User: The target is a type II toxin-antitoxin system RelE/ParE family toxin from a Chloroflexia bacterium.

Target sequence: MQSNIRLIITPDAETDIRDILRYTQEQWGRPQRNAYFAVLKQAARRIQSFPEIGRERESGVREYALRHHVVLYRFEGDTVSILRVMHPRRLRD

Starting minibinder: DLEDLFEYLRENAEVYADTGDGEIEDLIEIIDFFADVNKNVYDYSLARLLRDLLEALEPLAEEYRAEGDEERAEKAREFGEAVERALRAVEAAQ

Structure prediction before any mutation:
């Protein structure tokens, strides 16, 4: 069951992640970009292992909070779809 | 197949770190991560990521050749061919 959870990234989430990596590298350099990508990867693995860990917003749509970002994802069937990775301030919009 | 692609990914991510605006390296690392966590299960998401990478690589061989760097031009072409083979394999498994 948990070992069969598929993890999918949407085009929006891919863009979000690439923007975060670029911004982090521009502001603090490549080591910080690498360190933060590791944080994002660990978050994705944790969501894959525990798909209901995030706070539910709507049916099937959940939020997993990190220090600097929120991972918005959908869990349906055996699939976790990462929908967005965005700054908490943007969620108010 | 996908093993050839993943060998290229692991060996080449840092090689492309300074190429363009970092797009190629970022794509390589995202693909490597999702292939690892899904145990190389073929799906639409992997196919899309592979297409994005292939599109980023397509002009690169010509750019290196124009600069006179035939070695990097050949390596970029070989990388693109490995990505295309992997993409075809993913598409055939649909």
């Amino acid at each position: 069951m948990q070992s069969n959870i598929r993890l999918i990234i949407t085009p929006d989430a891919e863009t979000d992640i690439r923007d975060i990596l670029r911004y982090t590298q521009e502001q603090w350099g490549r080591p910080q970009r690498n360190a933060y990508f590791a944080v994002l990867k660990q978050a994705a693995r944790r969501i894959q292992s525990f798909p209901e860990i995030g706070r539910e917003r709507e049916s099937g749509v959940r939020e997993y909070a990190l220090r600097h970002h929120v991972v918005l994802y959908r869990f349906e069937g055996d699939t976790v779809s990462i929908l967005r990775v965005m700054h908490p301030r943007r969620l108010r919009d | 197949d996908l093993e050839d692609l993943f060998e290229y990914l692991r060996e080449n991510a840092e090689v492309y770190a300074d190429t363009g605006d970092g797009e190629i390296e970022d794509l390589i690392e995202i693909i490597d991560f999702f292939a690892d966590v899904n145990k190389n299960v073929y799906d639409y998401s992997l196919a899309r990521l592979l297409r994005d990478l292939l599109e980023a690589l397509e002009p690169l061989a010509e750019e290196y050749r124009a600069e006179g760097d035939e070695e990097r031009a050949e390596k970029a072409r070989e990388f693109g061919e490995a990505v295309e083979r992997a993409l075809r394999a993913v598409e055939a498994a649909q």

Advisor: All structures here are computed, and each change in binding reflects a model's assessment of the variant's interface, not a measurement.

User: The first round is D36S. In the binder's second helix, Asp36 forms a salt bridge with the target's Arg45. Is the variant's predicted binding weaker or stronger than the starting design's?

Advisor: Probably neither; the predictions are roughly equal. Ser36 only grazes Arg45, which suggests that this salt bridge contributes little. The starting design remains the parent.

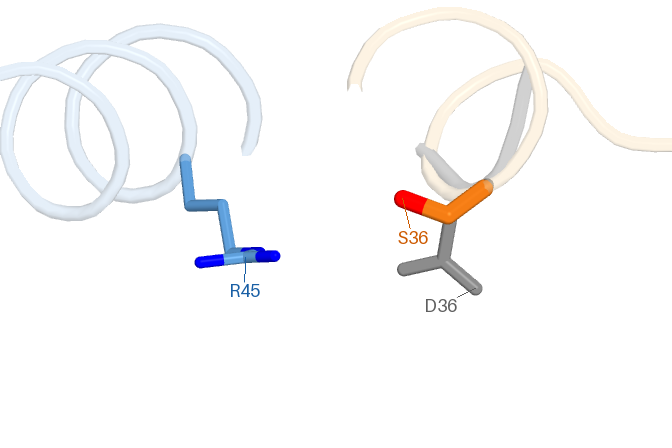
D36S beside target Arg45, with the old side chain gray, the new one orange and target residues blue. Each close-up shows one of several predicted models, with close polar atoms joined by dashes; a bond that most other predictions lack is treated as absent in the text.

User: In the same helix, Glu29 pairs with target Arg33 and rests against target Phe37. Is E29R expected to bind better or worse than the parent?

Advisor: Far worse, by prediction, and the model cannot place the binder reliably. Putting a positive charge where an acid meets Arg33 plausibly turns attraction into repulsion.

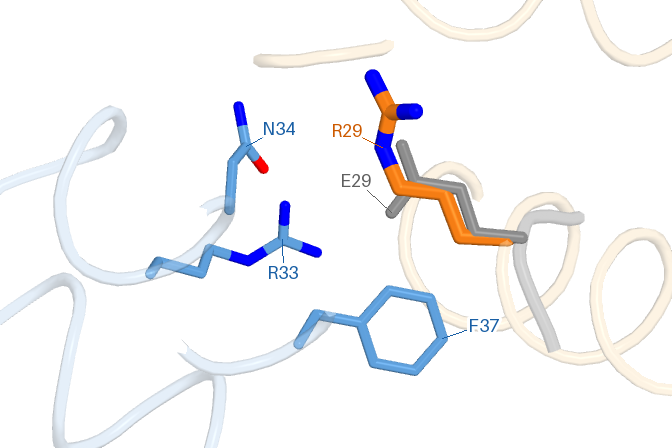
E29R with target Arg33, Asn34 and Phe37.

User: Phe33, also in helix 2, lies against the target's Lys41, Ala44 and Arg45. If the binder carried F33Y, would modelled binding get stronger?

Advisor: No, it is predicted to weaken. Tyr33 still touches Lys41 and Ala44 and hydrogen-bonds to the backbone of Lys41 and Arg45, but binder Val37, Asp43 and Leu49 each lose some packing. Accommodating the hydroxyl may cost more than its bonds return.

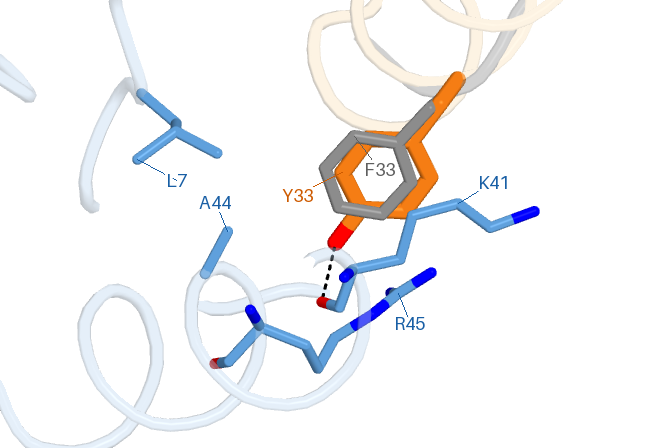
F33Y among target Leu7, Lys41, Ala44 and Arg45.

User: Assess whether E29L damages computed binding. It replaces the glutamate that contacts target Arg33 and Phe37.

Advisor: It does; predicted binding suffers. Leu29 keeps the contact with Phe37 but cannot form a salt bridge. Binder Glu25 picks up Arg33 instead, apparently without making up the loss.

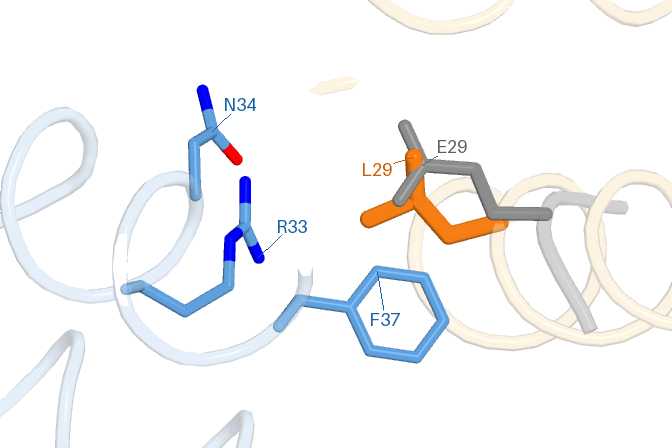
E29L near target Arg33, Asn34 and Phe37.

User: Asn38 in helix 2 touches target Leu7 and hydrogen-bonds to its backbone. Would predicted binding be weaker or stronger with N38Q?

Advisor: Much weaker, most likely, and no dependable binding arrangement emerges. Glutamine has the same amide on a longer arm, so it may overshoot a backbone partner that has little freedom to move.

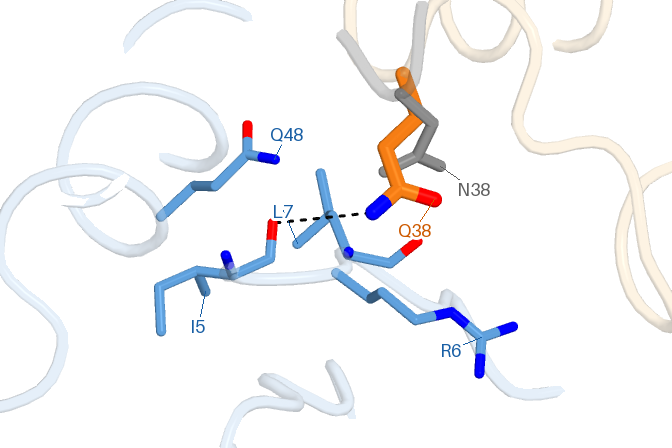
N38Q with target Ile5, Arg6, Leu7 and Gln48.

User: Ala17, in the binder's first helix, just brushes target Arg30. Is A17R predicted to bind better or worse?

Advisor: Better, according to the model, so this variant becomes the parent. Arg17 lies against Arg30 despite their like charges. Arginines can stack through their flat guanidinium groups, and the added contact may outweigh the repulsion.

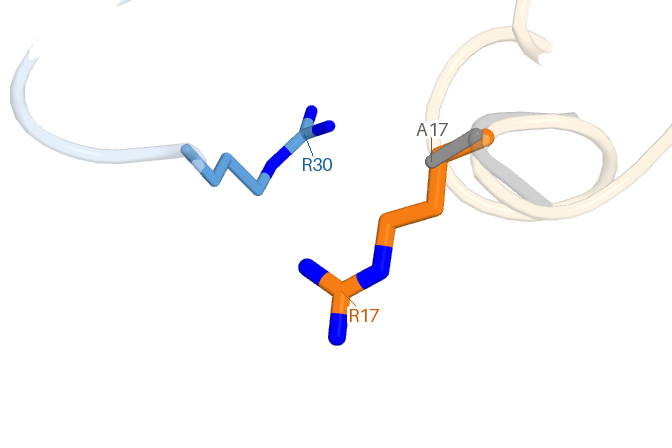
A17R next to target Arg30.

User: In this parent, Asp43, in the loop between helices 2 and 3, sits against target Arg6 and forms a salt bridge with it. Is D43S expected to strengthen binding?

Advisor: No, predicted binding drops sharply. Ser43 loses Arg6 and hardly reaches target Ile8, while binder Arg17 and Asp26 lose their packing on target Arg30 and Leu21. The acid probably anchors the loop and helps seat the whole binder.

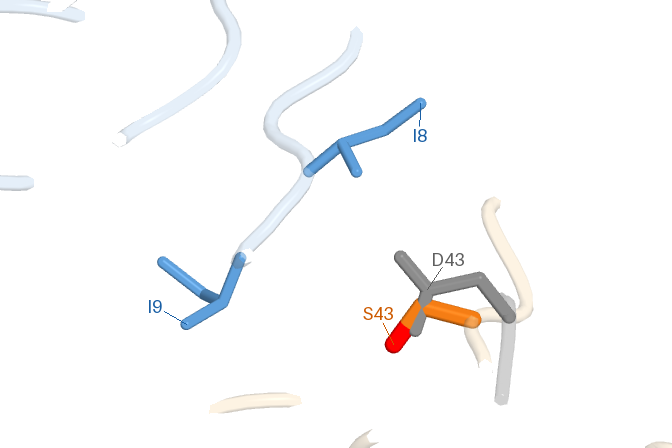
D43S near target Ile8 and Ile9, with the old binder overlaid on the new pose.

User: Glu23 in helix 2 both leans on target Arg18 and pairs with its charge. Does E23D damage modelled binding?

Advisor: It doesn't; predicted binding improves, and the new parent carries A17R and E23D. Asp23 keeps the salt bridge without the packing. Binder Ile30 also leaves Arg18, while binder Leu49 regains contact with target Ile9. A shorter acid may hold the charge pair with less flexibility, though the contacts do not settle the reason.

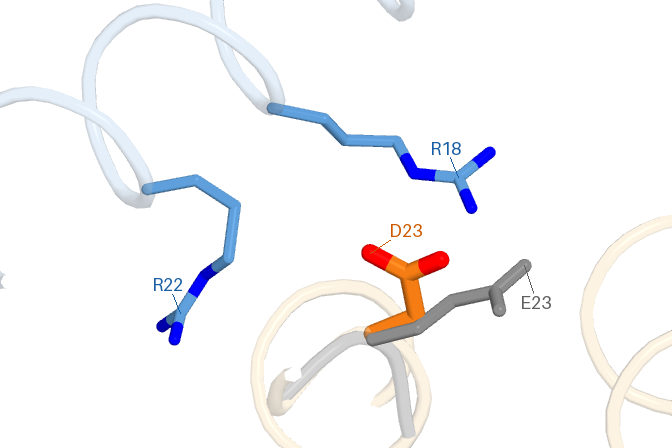
E23D with target Arg18 and Arg22.

User: Phe33 now contacts target Leu7 as well as Lys41, Ala44 and Arg45. With F33L, is computed binding weaker or stronger than the parent's?

Advisor: Far weaker, the model suggests. Leu33 keeps Lys41 and Ala44 but trades Leu7 and Arg45 for target Ile9 and Phe37. Its binder neighbor Phe34 loses its hold on the target strand from Leu7 to Ile9. A smaller, branched side chain seems unable to support the same packing.

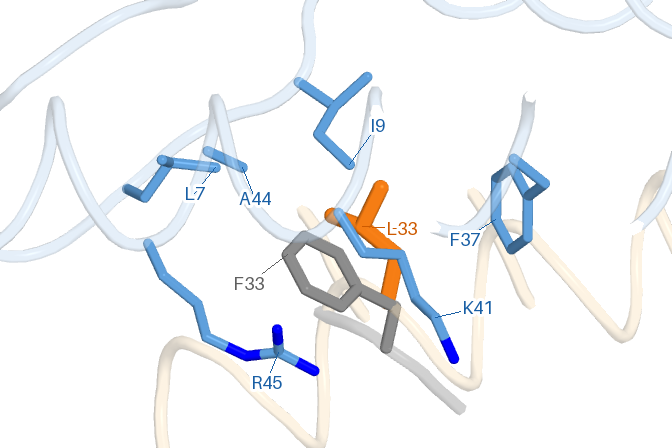
F33L among target Leu7, Ile9, Phe37, Lys41, Ala44 and Arg45.

User: What about F33Y on the current parent, where the ring has those same neighbors? Better or worse?

Advisor: Much worse, in this prediction. Tyr33 again hydrogen-bonds to the backbone of target Lys41 and Arg45, but no longer packs against Leu7 or Arg45. On both parents, new hydrogen bonds accompany poorer predicted binding, suggesting that the site prefers a nonpolar ring.

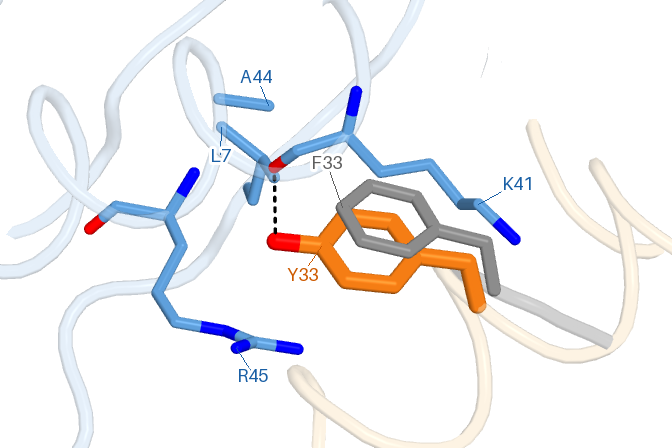
F33Y on the updated parent, with target Leu7, Lys41, Ala44 and Arg45.

User: Glu29 still contacts target Arg33 and Phe37. If the binder carried E29I, would predicted binding get stronger?

Advisor: No, it is expected to weaken greatly. Like leucine, Ile29 touches Phe37 and leaves Arg33 to binder Glu25. Binder Phe34 and Leu49 also lose target Ile8 and Ile9, respectively. The missing charge is the likely common problem, and isoleucine's branching near the backbone may add strain in the helix.

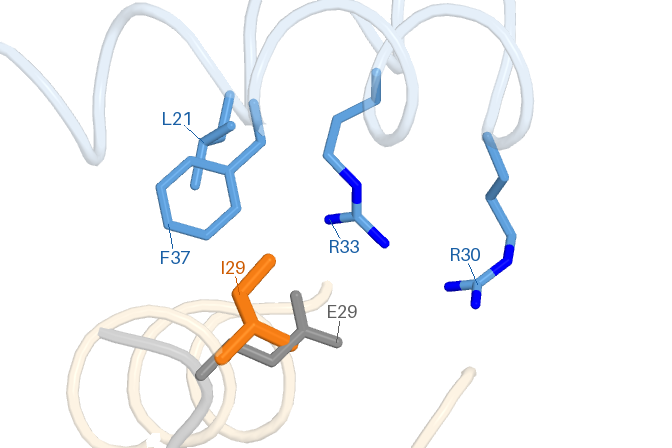
E29I with target Leu21, Arg30, Arg33 and Phe37.

User: Assess whether F33W is predicted to damage binding, given the phenylalanine's place among target Leu7, Lys41, Ala44 and Arg45.

Advisor: It is; modelled binding suffers badly. Trp33 exchanges Leu7 and Arg45 for target Ile9 and Phe37, as leucine does. Binder Phe34 loses target Leu7 and Ile8, and binder Ser45 loses Ile8 too. With both smaller and larger replacements faring poorly, the site appears to select for phenylalanine's shape.

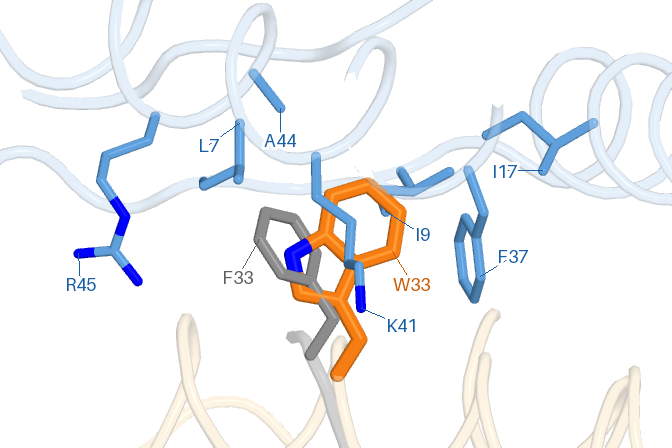
F33W among target Leu7, Ile9, Ile17, Phe37, Lys41, Ala44 and Arg45.

User: Arg48, in the binder's third helix, hydrogen-bonds to the backbone of target Ile9, rests on Pro11 and forms a salt bridge with Glu14. Would R48W make predicted binding weaker or stronger?

Advisor: Far weaker, most likely. The binder adopts a different pose, with Trp48 against target Leu21, Arg22 and Arg33. Tryptophan cannot reproduce arginine's charge and reach, which probably help fix the original orientation.

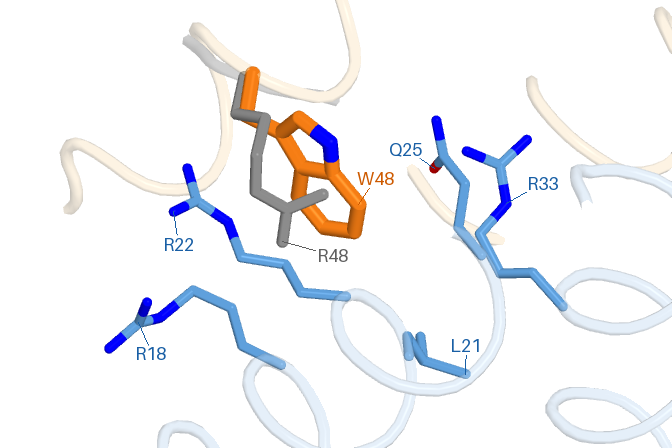
R48W near target Arg18, Leu21, Arg22, Gln25 and Arg33, with the old binder overlaid on the new pose.

User: Asp36 still has its salt bridge with target Arg45. Is D36P expected to bind better or worse?

Advisor: The prediction is far worse. Pro36 makes no lasting contact with the target. Since serine gives up the same bridge harmlessly, the likelier cause is proline distorting helix 2, which carries much of the interface.

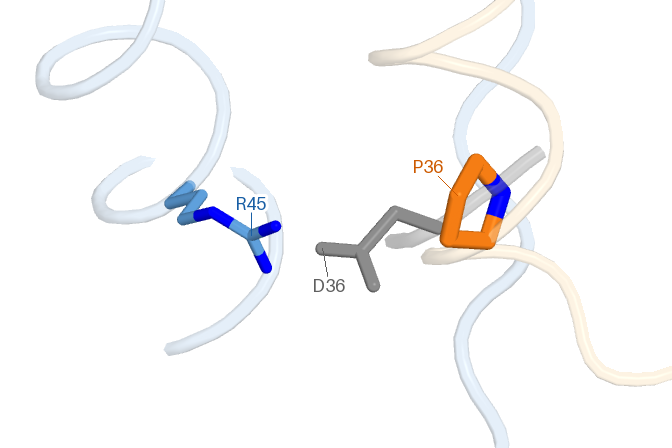
D36P beside target Arg45.

User: Next along that helix, Val37 touches target Leu7 and Arg45 and makes a backbone hydrogen bond with Gln48. Would V37A strengthen computed binding?

Advisor: Yes, it is predicted to, and V37A joins A17R and E23D in the parent. Ala37 keeps Leu7 and the hydrogen bond, giving up only Arg45. No new contact explains the gain, but alanine favors helices more than valine does and may fit more easily here.

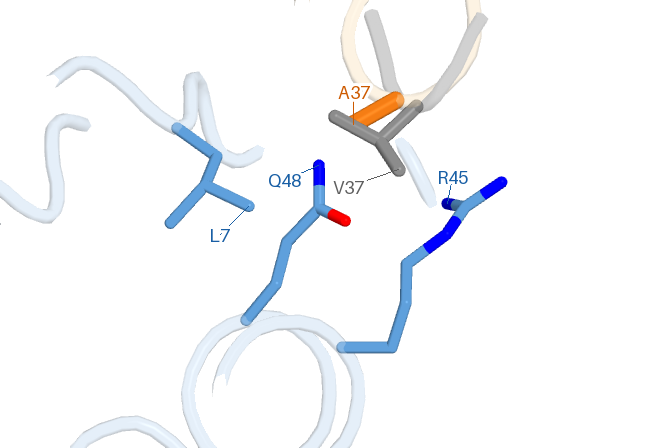
V37A with target Leu7, Arg45 and Gln48.

User: Does E29G damage predicted binding? It removes the side chain that pairs with target Arg33 and rests on Phe37.

Advisor: It does; computed binding declines. Gly29 has no salt bridge and scarcely meets Phe37, and glycine may also loosen the helix. Every replacement tried here lacks the negative charge, which points to the Arg33 pairing as important.

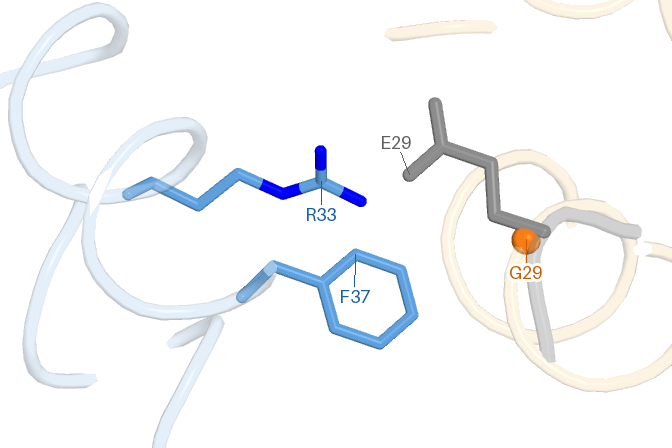
E29G near target Arg33 and Phe37.

User: Binder Arg48 still engages target Ile9, Pro11 and Glu14. Is modelled binding weaker or stronger with R48V?

Advisor: Much weaker, by prediction. Val48 makes only glancing contact with Pro11, and both the backbone hydrogen bond and the salt bridge disappear. Together with the tryptophan result, this suggests that hydrophobic side chains cannot replace those polar interactions.

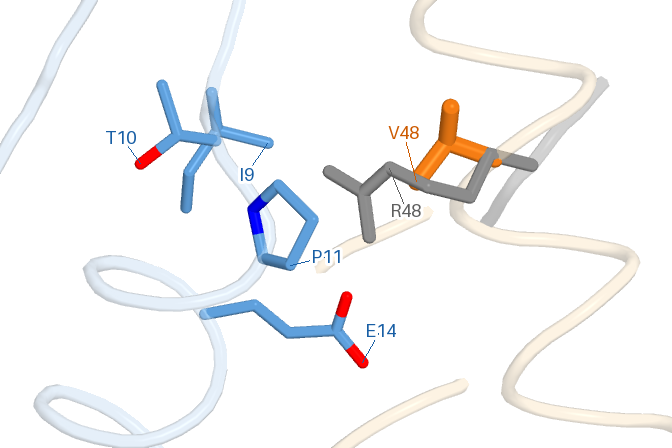
R48V with target Ile9, Thr10, Pro11 and Glu14.

User: Which design comes out best, and what does this target want from a binder?

Advisor: The best design carries A17R, E23D and V37A. It is predicted to bind far better than the start, with a confidently modelled interface.

Final sequence: DLEDLFEYLRENAEVYRDTGDGDIEDLIEIIDFFADANKNVYDYSLARLLRDLLEALEPLAEEYRAEGDEERAEKAREFGEAVERALRAVEAAQ

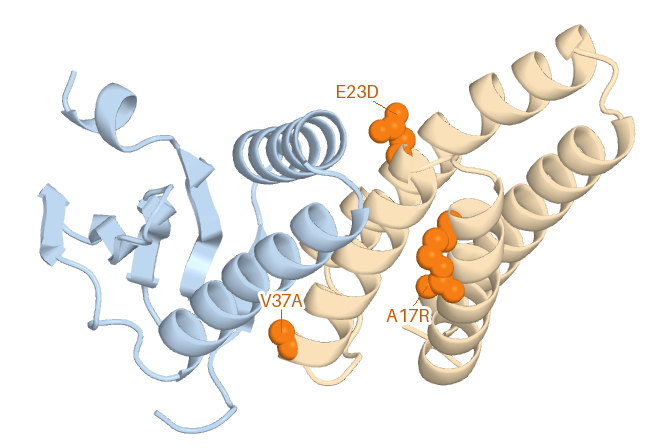
The final complex, with the target pale blue, the binder pale orange and the side chains that differ from the start as orange spheres.

The predictions favor a nonpolar center on helix 2. Binder position 33 does best as phenylalanine, against target Leu7, Lys41, Ala44 and Arg45, and alanine suits position 37 better than valine. Phe34 covers the target strand from Leu7 to Ile9, though no substitution tests it.

Around that center, they favor polar side chains of the right reach: Asn38 for the backbone of target Leu7, and Arg48 for the backbone of target Ile9 and the charge of Glu14. The target's arginines mostly call for acids, notably binder Glu29 for Arg33 and Asp43 for Arg6. Aspartate is preferred to glutamate at position 23, where it pairs with target Arg22 in the final model, having met Arg18 earlier. Charge alone is an incomplete guide, since Asp36 can give way to serine and binder Arg17 is favored beside target Arg30.

The predictions argue against removing the acid at 29 or 43, resizing the side chain at 33 or adding a hydroxyl to it, lengthening Asn38, making position 48 hydrophobic, and putting proline at 36 in the main binding helix.